Design review of an antibody Fv against a SnoaL-like domain-containing protein from Venturiales

Target sequence: MKLAFILSTATFAWATELRPNPKATPNCPGRPVSPAEQLCIFKDFVNLFYIKKDIPTAFQTHVLESYIQHNPNFPSGRQIAQDGLAKYIPPLNITVAKISLSDSTGWVMAKQVTAAQHAEGKGAYTVVVDVFRMDGSCVVEHWDVVQPRPVGASNPLAMLDRQGFGDVVRGCDAKVR

Starting Fv: VH: EVQLVESGGGLVQPGGSLRLSCAASGFTLSSYPMSWVRQAPGKGLEWVSVILQQGFIDYADSVKGRFTISRHNSKNTLYLQMNSLRAEDTAVYYCARGGKGLDVWGQGTTVTVSS VL: DIVMTQSPSFLSASVGDRVTITCRASQGSKYSKVAWYQQKPGKAPKLLIYAASKLYSGVPSRFSGSGSGTEFTLTISSLQPEDFATYYCQQEYVFFSMTFGQGTKLEIK

Predicted structure:
Amino acid sequence: MKLAFILSTATFAWATELRPNPKATPNCPGRPVSPAEQLCIFKDFVNLFYIKKDIPTAFQTHVLESYIQHNPNFPSGRQIAQDGLAKYIPPLNITVAKISLSDSTGWVMAKQVTAAQHAEGKGAYTVVVDVFRMDGSCVVEHWDVVQPRPVGASNPLAMLDRQGFGDVVRGCDAKVR
Amino acid sequence: EVQLVESGGGLVQPGGSLRLSCAASGFTLSSYPMSWVRQAPGKGLEWVSVILQQGFIDYADSVKGRFTISRHNSKNTLYLQMNSLRAEDTAVYYCARGGKGLDVWGQGTTVTVSS
Amino acid sequence: DIVMTQSPSFLSASVGDRVTITCRASQGSKYSKVAWYQQKPGKAPKLLIYAASKLYSGVPSRFSGSGSGTEFTLTISSLQPEDFATYYCQQEYVFFSMTFGQGTKLEIK
């Protein structure tokens, strides 16, 4: 019987699971990547963050440990951002309307609806434009712009009132991890 | 002039409900983090809830599940819906504007929970 | 949640004294950002210091803040009669609750 092997294996697995490498991720620090590969990496990040709302996986896969934050309410740092956003993002209803990546700068325009806004039934939501700087394969820096939709907007085409946004994260065959 | 004015306080029985309002003037309420802070008689300040510009919301553990923060952009007004009220919720309730600490405060509205 | 502990809870001092109030965050704080408030009886609090050390507009320069990590201080360099009040520190929100310290009551001898 291989009792010592079993105990050794279990002990080793527990140690590795309890102490993740906080600096190393599959895509960070950044490695050189083609523009097409960089876009696919960014789309995987967007899928995890906004669509799956799997914030721990999004950040542990794609984000640099030092992650520079420019939102006026949030500090820099990957782990701080991960812990906070894992609380705040999953309760939101998020529709990703547009993405773009140019000069290693990724842009996401999203419509966000809180549970309270949904329950009111008055069509309230917020548009967020998130901007990410990439260093090769790695997401390293973030800015955002936030605009709430007013009740009773006079423009019949206000903001993101339309429906039928496409699947902005599809169509990648490149290795993203 | 930047100003916050709370209203809606009063006497309510345990288990009851009450909605507080905070009217903002001189600034756009949705452009700032907004908080509710309370102070029980003779006690210190207790943070209750915050709503961020993009709609992220957080609550103190003591009120989670019972209180709901919200805002109405066209009325430039912040709200606190308080349900399942308890005696320990008795306090003066302030709304406050964030960004640079809590830099603008209302005068407070008093909530008394008593049978 | 981060617990903010102020010391002392009560302080008596004379006009002209230098006064220091300490605020300590519980273990695990990774932030150097606190705000300090003054509150007089029957009044709403007033902001003095934000981001640990930045003086709010219109606050007298005798007030200053310092600190980082888990320990922060508010200093009044030369106490004035109008400084009789209760003082609070607060962790500014950064993905955690915006907890206040329990307060320090400052009385003038």
């Amino acid at each position: 019987m291989k009792l010592a092997f079993i105990l050794s294996t279990a002990t080793f697995a527990w140690a590795t699971e309890l102490r993740p490498n906080p600096k190393a991720t599959p895509n960070c620090p950044g490695r050189p990547v083609s523009p097409a590969e960089q876009l696919c990496i960014f789309k995987d990040f967007v899928n995890l963050f906004y669509i799956k709302k799997d914030i721990p996986t999004a950040f542990q896969t794609h984000v640099l440990e030092s992650y520079i934050q420019h939102n006026p309410n949030f500090p820099s740092g990957r782990q701080i951002a991960q812990d906070g956003l894992a609380k705040y993002i999953p309760p939101l209803n998020i529709t990703v309307a547009k993405i773009s990546l140019s000069d290693s700068t990724g842009w996401v325009m999203a419509k966000q609806v809180t549970a309270a806004q949904h329950a009111e039934g008055k069509g309230a939501y917020t548009v967020v434009v998130d901007v990410f700087r990439m260093d090769g394969s790695c997401v390293v820096e973030h800015w955002d712009v936030v605009q709430p939709r007013p009740v009773g907007a006079s423009n019949p085409l206000a903001m993101l009132d339309r429906q039928g946004f496409g699947d902005v994260v599809r169509g990648c065959d490149a290795k993203v991890r | 002039e930047v100003q916050l004015v709370e209203s809606g306080g009063g006497l309510v029985q345990p288990g009851g409900s009450l909605r507080l309002s905070c009217a903002a003037s001189g600034f756009t309420l949705s452009s700032y983090p907004m908080s509710w802070v309370r102070q029980a008689p003779g006690k210190g300040l207790e943070w209750v809830s915050v709503i961020l510009q993009q709609g992220f919301i957080d609550y103190a553990d003591s009120v989670k599940g019972r209180f709901t923060i919200s805002r109405h952009n066209s009325k430039n007004t912040l709200y606190l819906q308080m349900n399942s009220l308890r005696a320990e919720d008795t306090a003066v309730y302030y709304c406050a504007r964030g960004g640079k600490g809590l830099d603008v405060w209302g005068q407070g509205t008093t909530v008394t929970v008593s049978s | 949640d981060i617990v903010m502990t102020q010391s002392p809870s009560f302080l008596s001092a004379s006009v002209g004294d230098r006064v220091t109030i300490t605020c300590r965050a519980s273990q695990g704080s990774k932030y150097s950002k606190v705000a300090w408030y003054q509150q007089k009886p029957g009044k709403a609090p007033k902001l003095l210091i934000y981001a640990a050390s930045k003086l709010y507009s219109g606050v007298p320069s005798r007030f200053s803040g310092s600190g980082s990590g888990t320990e922060f201080t508010l200093t009044i360099s030369s106490l004035q009669p109008e400084d009789f009040a209760t003082y609070y520190c607060q962790q500014e929100y950064v993905f955690f609750s915006m907890t206040f310290g329990q307060g320090t009551k400052l009385e003038i001898k």

Numbering is sequential along each chain. Binder residues carry the prefix VH or VL, and unprefixed residues belong to the target. Nothing here is measured in a lab: structures and outcomes alike are computed.

The site spans a loop around N73, F74 and P75, a helical stretch from Q79 to Y88, and strand residues including V146. In the starting design, VL F95 lies between loop and helix, against F74, P75, I80, A81, G84 and Y88, while VH F56 meets F74, L85, Y88, I89 and L92. VH D58 adds a salt bridge to K87. Each round modifies the reference, the best design so far, and is judged against it.

Round 1. Assuming the binder acquires VH G55K + VH F56Y + VL F95I, the complex is predicted to be far less stable. No reliable binding pose emerges, so only the old contacts offer clues. Both interface phenylalanines change: VH 56 gains a hydroxyl in mostly nonpolar surroundings, and VL 95 loses its ring. A long, charged side chain also replaces the CDR-H2 glycine near T114. Any of these could be responsible.

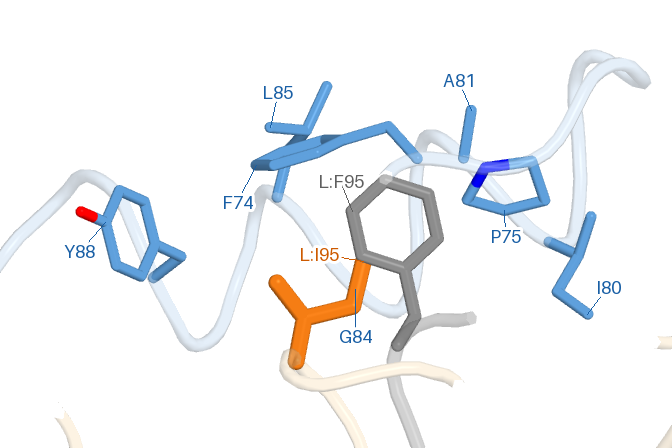
VL F95I beside F74, P75, I80 and Y88, with the old side chain in gray, the new one in orange and target residues in blue. In every panel, a dashed line is a polar contact in that particular model; only those that persist from model to model count as bonds in the text.

Round 2. The combination VH Q54N + VH F56V + VL F95L is computed to be highly unfavorable for binding. The Fv again cannot be placed with confidence. VH Q54, which rests on V146, is shortened, and both rings become smaller aliphatic groups. Too much packing surface may disappear at once, though the individual effects cannot be separated.

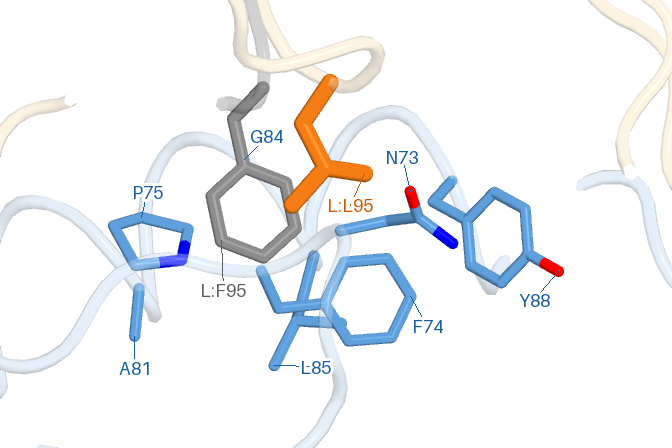
VL F95L among N73, F74, P75, A81, L85 and Y88.

Round 3. With VH G55A + VH F56M in place, predicted binding falls sharply. There is no dependable pose even with VL F95 intact, so these CDR-H2 changes suffice to do the damage. Flexible methionine may replace the flat ring poorly against F74 and Y88, or the loop may need glycine's backbone freedom at VH 55. The starting design remains the reference.

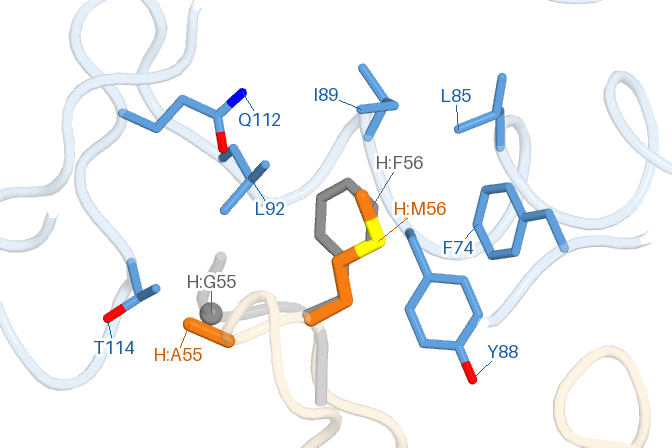
VH G55A + VH F56M near F74, L85, Y88 and T114.

Round 4. If the Fv receives VH D58W + VL S29Y + VL F96L, it is expected to bind more strongly. VH 58 gives up its salt bridge to K87 and hydrogen bond to Y88, and instead lays an indole against F74 and Y88. In CDR-L1, where serine makes no lasting contact, VL Y29 reaches Q79, I80 and D83 and hydrogen-bonds to D83. VL L96 in CDR-L3 also newly meets I80. The pose shifts: VL D1 pairs with K87, VL Y93 leaves N73 and gains I80, and VH F56 leaves I89 and L92. Broader coverage of the helix plausibly explains the gain, and all three substitutions enter the reference.

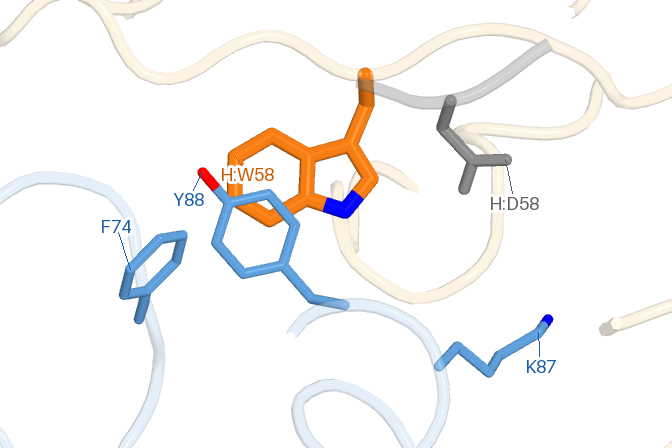
VH D58W with F74, K87 and Y88.

Round 5. For the VH P33A + VH W58R + VL Y93T variant, the prediction is that it binds worse. VH R58 holds neither of tryptophan's contacts with F74 and Y88, and VL T93 keeps P75 but loses I80. VH 33 only grazes N73 in either form. The Fv repositions, losing the salt bridge from VL D1 to K87 while gaining one from VL K30 to E65 and some CDR-L3 contact with the helix. Lost aromatic packing is a likely cause of the decline.

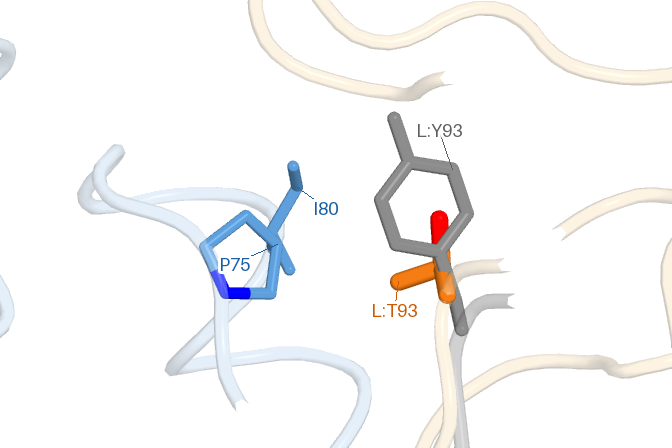
VL Y93T beside P75 and I80.

Round 6. Assuming the binder takes on VH W58R + VL Y31V + VL L96I, the modelled complex is much less stable. It has no trustworthy pose. The substitutions remove the indole on F74 and Y88, take away the tyrosine on S76, and alter the branching of the side chain on I80. Arginine at VH 58 is common to this setback and the previous one, but is not tested alone.

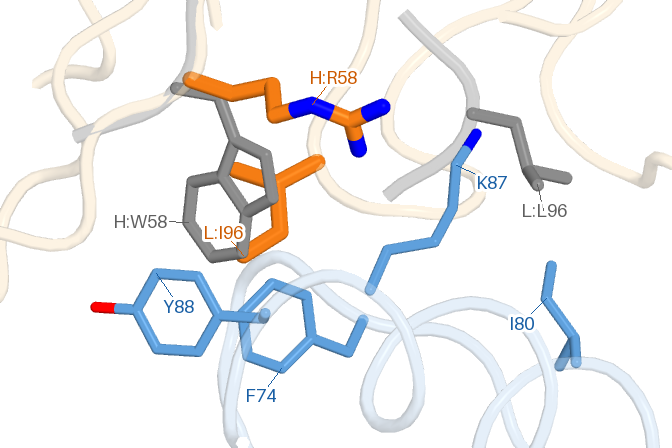
VL L96I + VH W58R, with the variant laid onto the earlier design's pose, near F74, I80, K87 and Y88.

Round 7. With VH W58D + VL Y29S + VL A52D in place, predicted binding falls. Two positions return to their starting residues. VH D58 recovers its polar bonds to K87 and Y88 but loses F74, and VL S29 lets go of Q79, I80 and D83. VL 52 stays off the target. As the pose shifts, VH F56 regains L85, I89 and L92, apparently too little to compensate for the two missing aromatics.

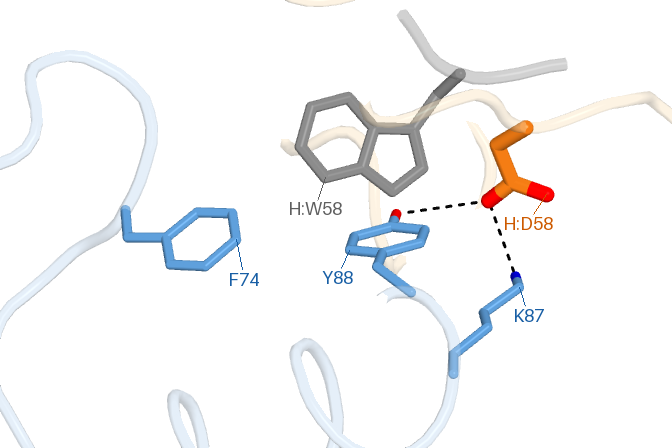
VH W58D beside F74, K87 and Y88.

Round 8. The set VL Y29I + VL Y31H + VL K33T is predicted to be strongly unfavorable for binding. Neither tyrosine replacement engages the target, so CDR-L1 loses its contacts with S76, Q79, I80 and D83, including the hydrogen bond. VL 33 has no stable contact before or after. The Fv moves, and VH L52 slips off F74. This suggests that the reach of one or both tyrosines matters.

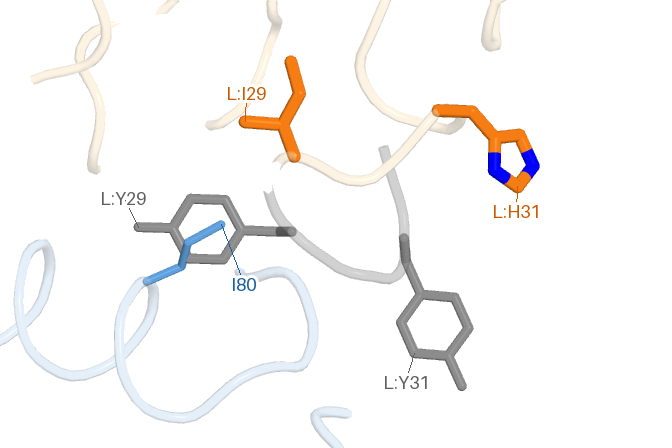
VL Y29I + VL Y31H near I80, with the old binder laid onto the new pose.

Round 9. If the Fv is changed by VH W58D + VH G98N + VL Y29S, it is expected to bind less strongly. As in round 7, VH D58 trades F74 for polar bonds to K87 and Y88, and VL S29 leaves the helix. VH 98 in CDR-H3 makes no persistent contact either way. The same two reversions lose with different third substitutions, which supports VH W58 and VL Y29 as a pair without showing which matters more.

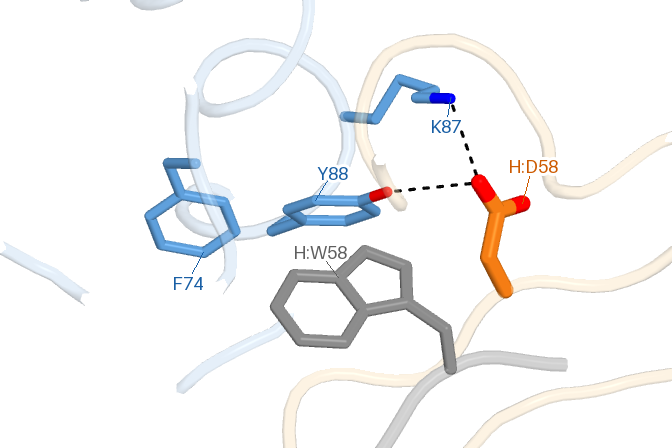
VH W58D and the target's F74, K87 and Y88.

Round 10. As for the VH L52R + VL Y93H variant, it is predicted to bind far worse. VH R52 keeps N73 but loses F74, while VL H93 keeps P75 but loses I80. The salt bridge from VL D1 to K87 also goes, although VL Y31 picks up S66. These modest contact changes do not fully explain so large a drop. Placing a charge near the nonpolar surface around F74 may contribute.

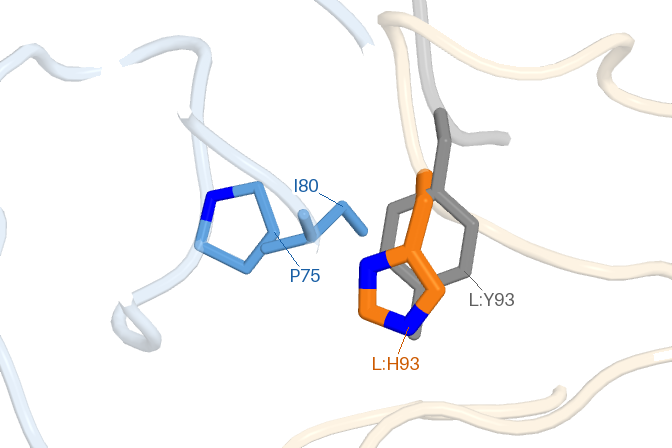
VL Y93H next to P75 and I80.

Round 11. Assuming the binder acquires VH G99S + VL Y93S + VL S97P, the complex is predicted to be more stable. The new side chains offer no direct explanation: VL S93 merely brushes P75 and I80, where tyrosine packs, and the other two positions stay out of contact. Nearby, however, VL V94 gains N73 and VL F95 gains P75 and I80, while VH L52 loses F74. The small serine and rigid proline may let CDR-L3 settle more closely. This variant becomes the reference.

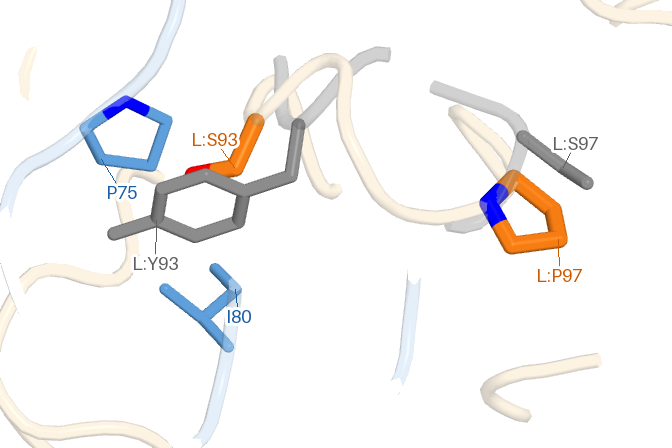
VL Y93S + VL S97P with P75 and I80.

Round 12. The computed effect of VH Q54E + VL V94R + VL F95G is highly unfavorable for binding. No convincing pose remains. In the reference, VH Q54 hydrogen-bonds to N71 and D144; glutamate lacks the amide donor and could repel D144. Arginine brings charge to where VL V94 meets N73 and F74, and glycine removes the whole VL 95 side chain from between loop and helix. Each is a plausible cause.

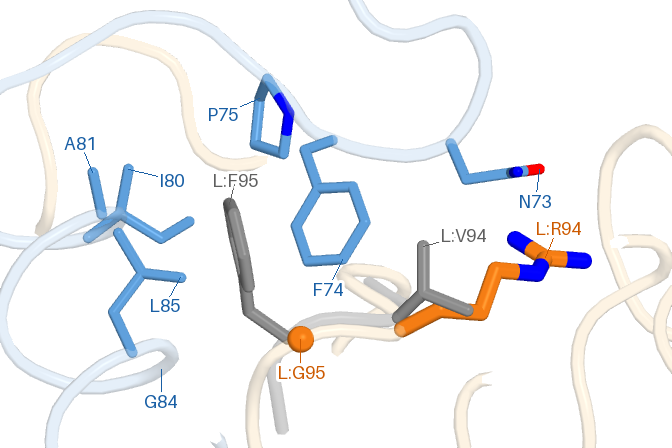
VL V94R + VL F95G among N73, F74, P75, I80 and L85.

Round 13. With VH Q53G + VL Y29F + VL L96I in place, modelled binding drops steeply. The pose is too uncertain to interpret. VL F29 lacks the hydroxyl that probably bonds to D83, and VL I96, also present in round 6, may fit I80 less well than leucine. VH Q53 only skims N73, but glycine there could loosen CDR-H2. The reference stands.

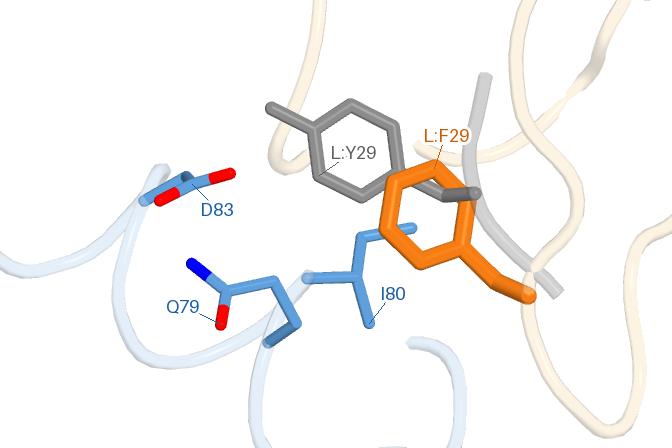
VL Y29F beside Q79, I80 and D83.

Round 14. If the Fv receives VL S32W + VL F95L, it is expected to bind more strongly. VL L95 retains the ring's contacts with F74, P75, I80, A81 and L85, dropping only G84. VL W32 lightly touches I80, where serine has no regular contact, and VL S93 now rests on P75. These small changes do not reveal which substitution helps. Leucine at VL 95 is tolerated here, so the loss in round 2 probably reflects its companions or the earlier background. Both substitutions are kept.

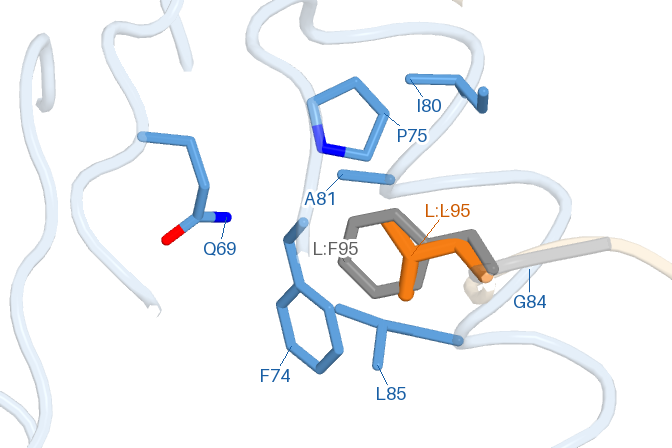
VL F95L among F74, P75, I80, A81 and L85.

The round 14 design is the best overall, with a confidently modelled interface and far better predicted binding than the start. It carries VH D58W + VH G99S + VL S29Y + VL S32W + VL Y93S + VL F95L + VL F96L + VL S97P.

Final Fv: VH: EVQLVESGGGLVQPGGSLRLSCAASGFTLSSYPMSWVRQAPGKGLEWVSVILQQGFIWYADSVKGRFTISRHNSKNTLYLQMNSLRAEDTAVYYCARGSKGLDVWGQGTTVTVSS VL: DIVMTQSPSFLSASVGDRVTITCRASQGYKYWKVAWYQQKPGKAPKLLIYAASKLYSGVPSRFSGSGSGTEFTLTISSLQPEDFATYYCQQESVLLPMTFGQGTKLEIK

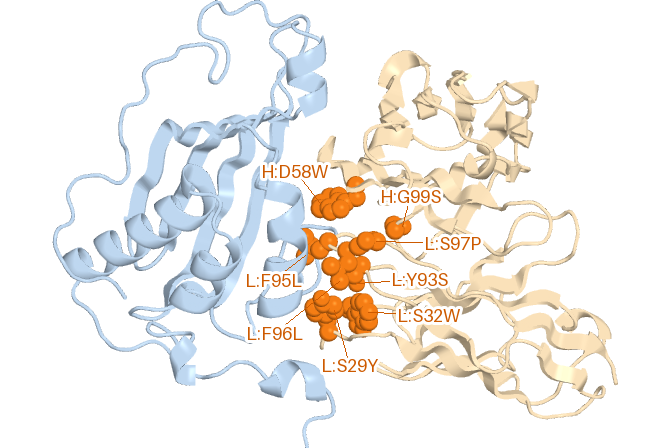
The whole final complex, with the target in pale blue, the binder in pale orange and side chains that differ from the start as orange spheres.

The predictions favor hydrophobic coverage of F74, P75, I80 and Y88, flanked by hydrogen bonds. Because substitutions always come in groups, preferences at single positions are inferences. On the heavy chain, the favored residues are VH W58 against F74 and Y88, VH F56 against Y88, V128 and V146, and the neutral amide of VH Q54 toward N71 and D144. On the light chain, they are a sizeable nonpolar residue, leucine or phenylalanine, at VL 95, with VL V94 on F74 and VL L96 on I80. VL Y29 covers the helix and bonds to D83, VL Y31 lies on S76 and G77, and VL 93 can be small. The predictions disfavor combinations that put arginine at VH 52, VH 58 or VL 94, place an acid facing D144, replace VH G55 and VH F56, remove the VL 95 side chain, or give up the CDR-L1 tyrosines.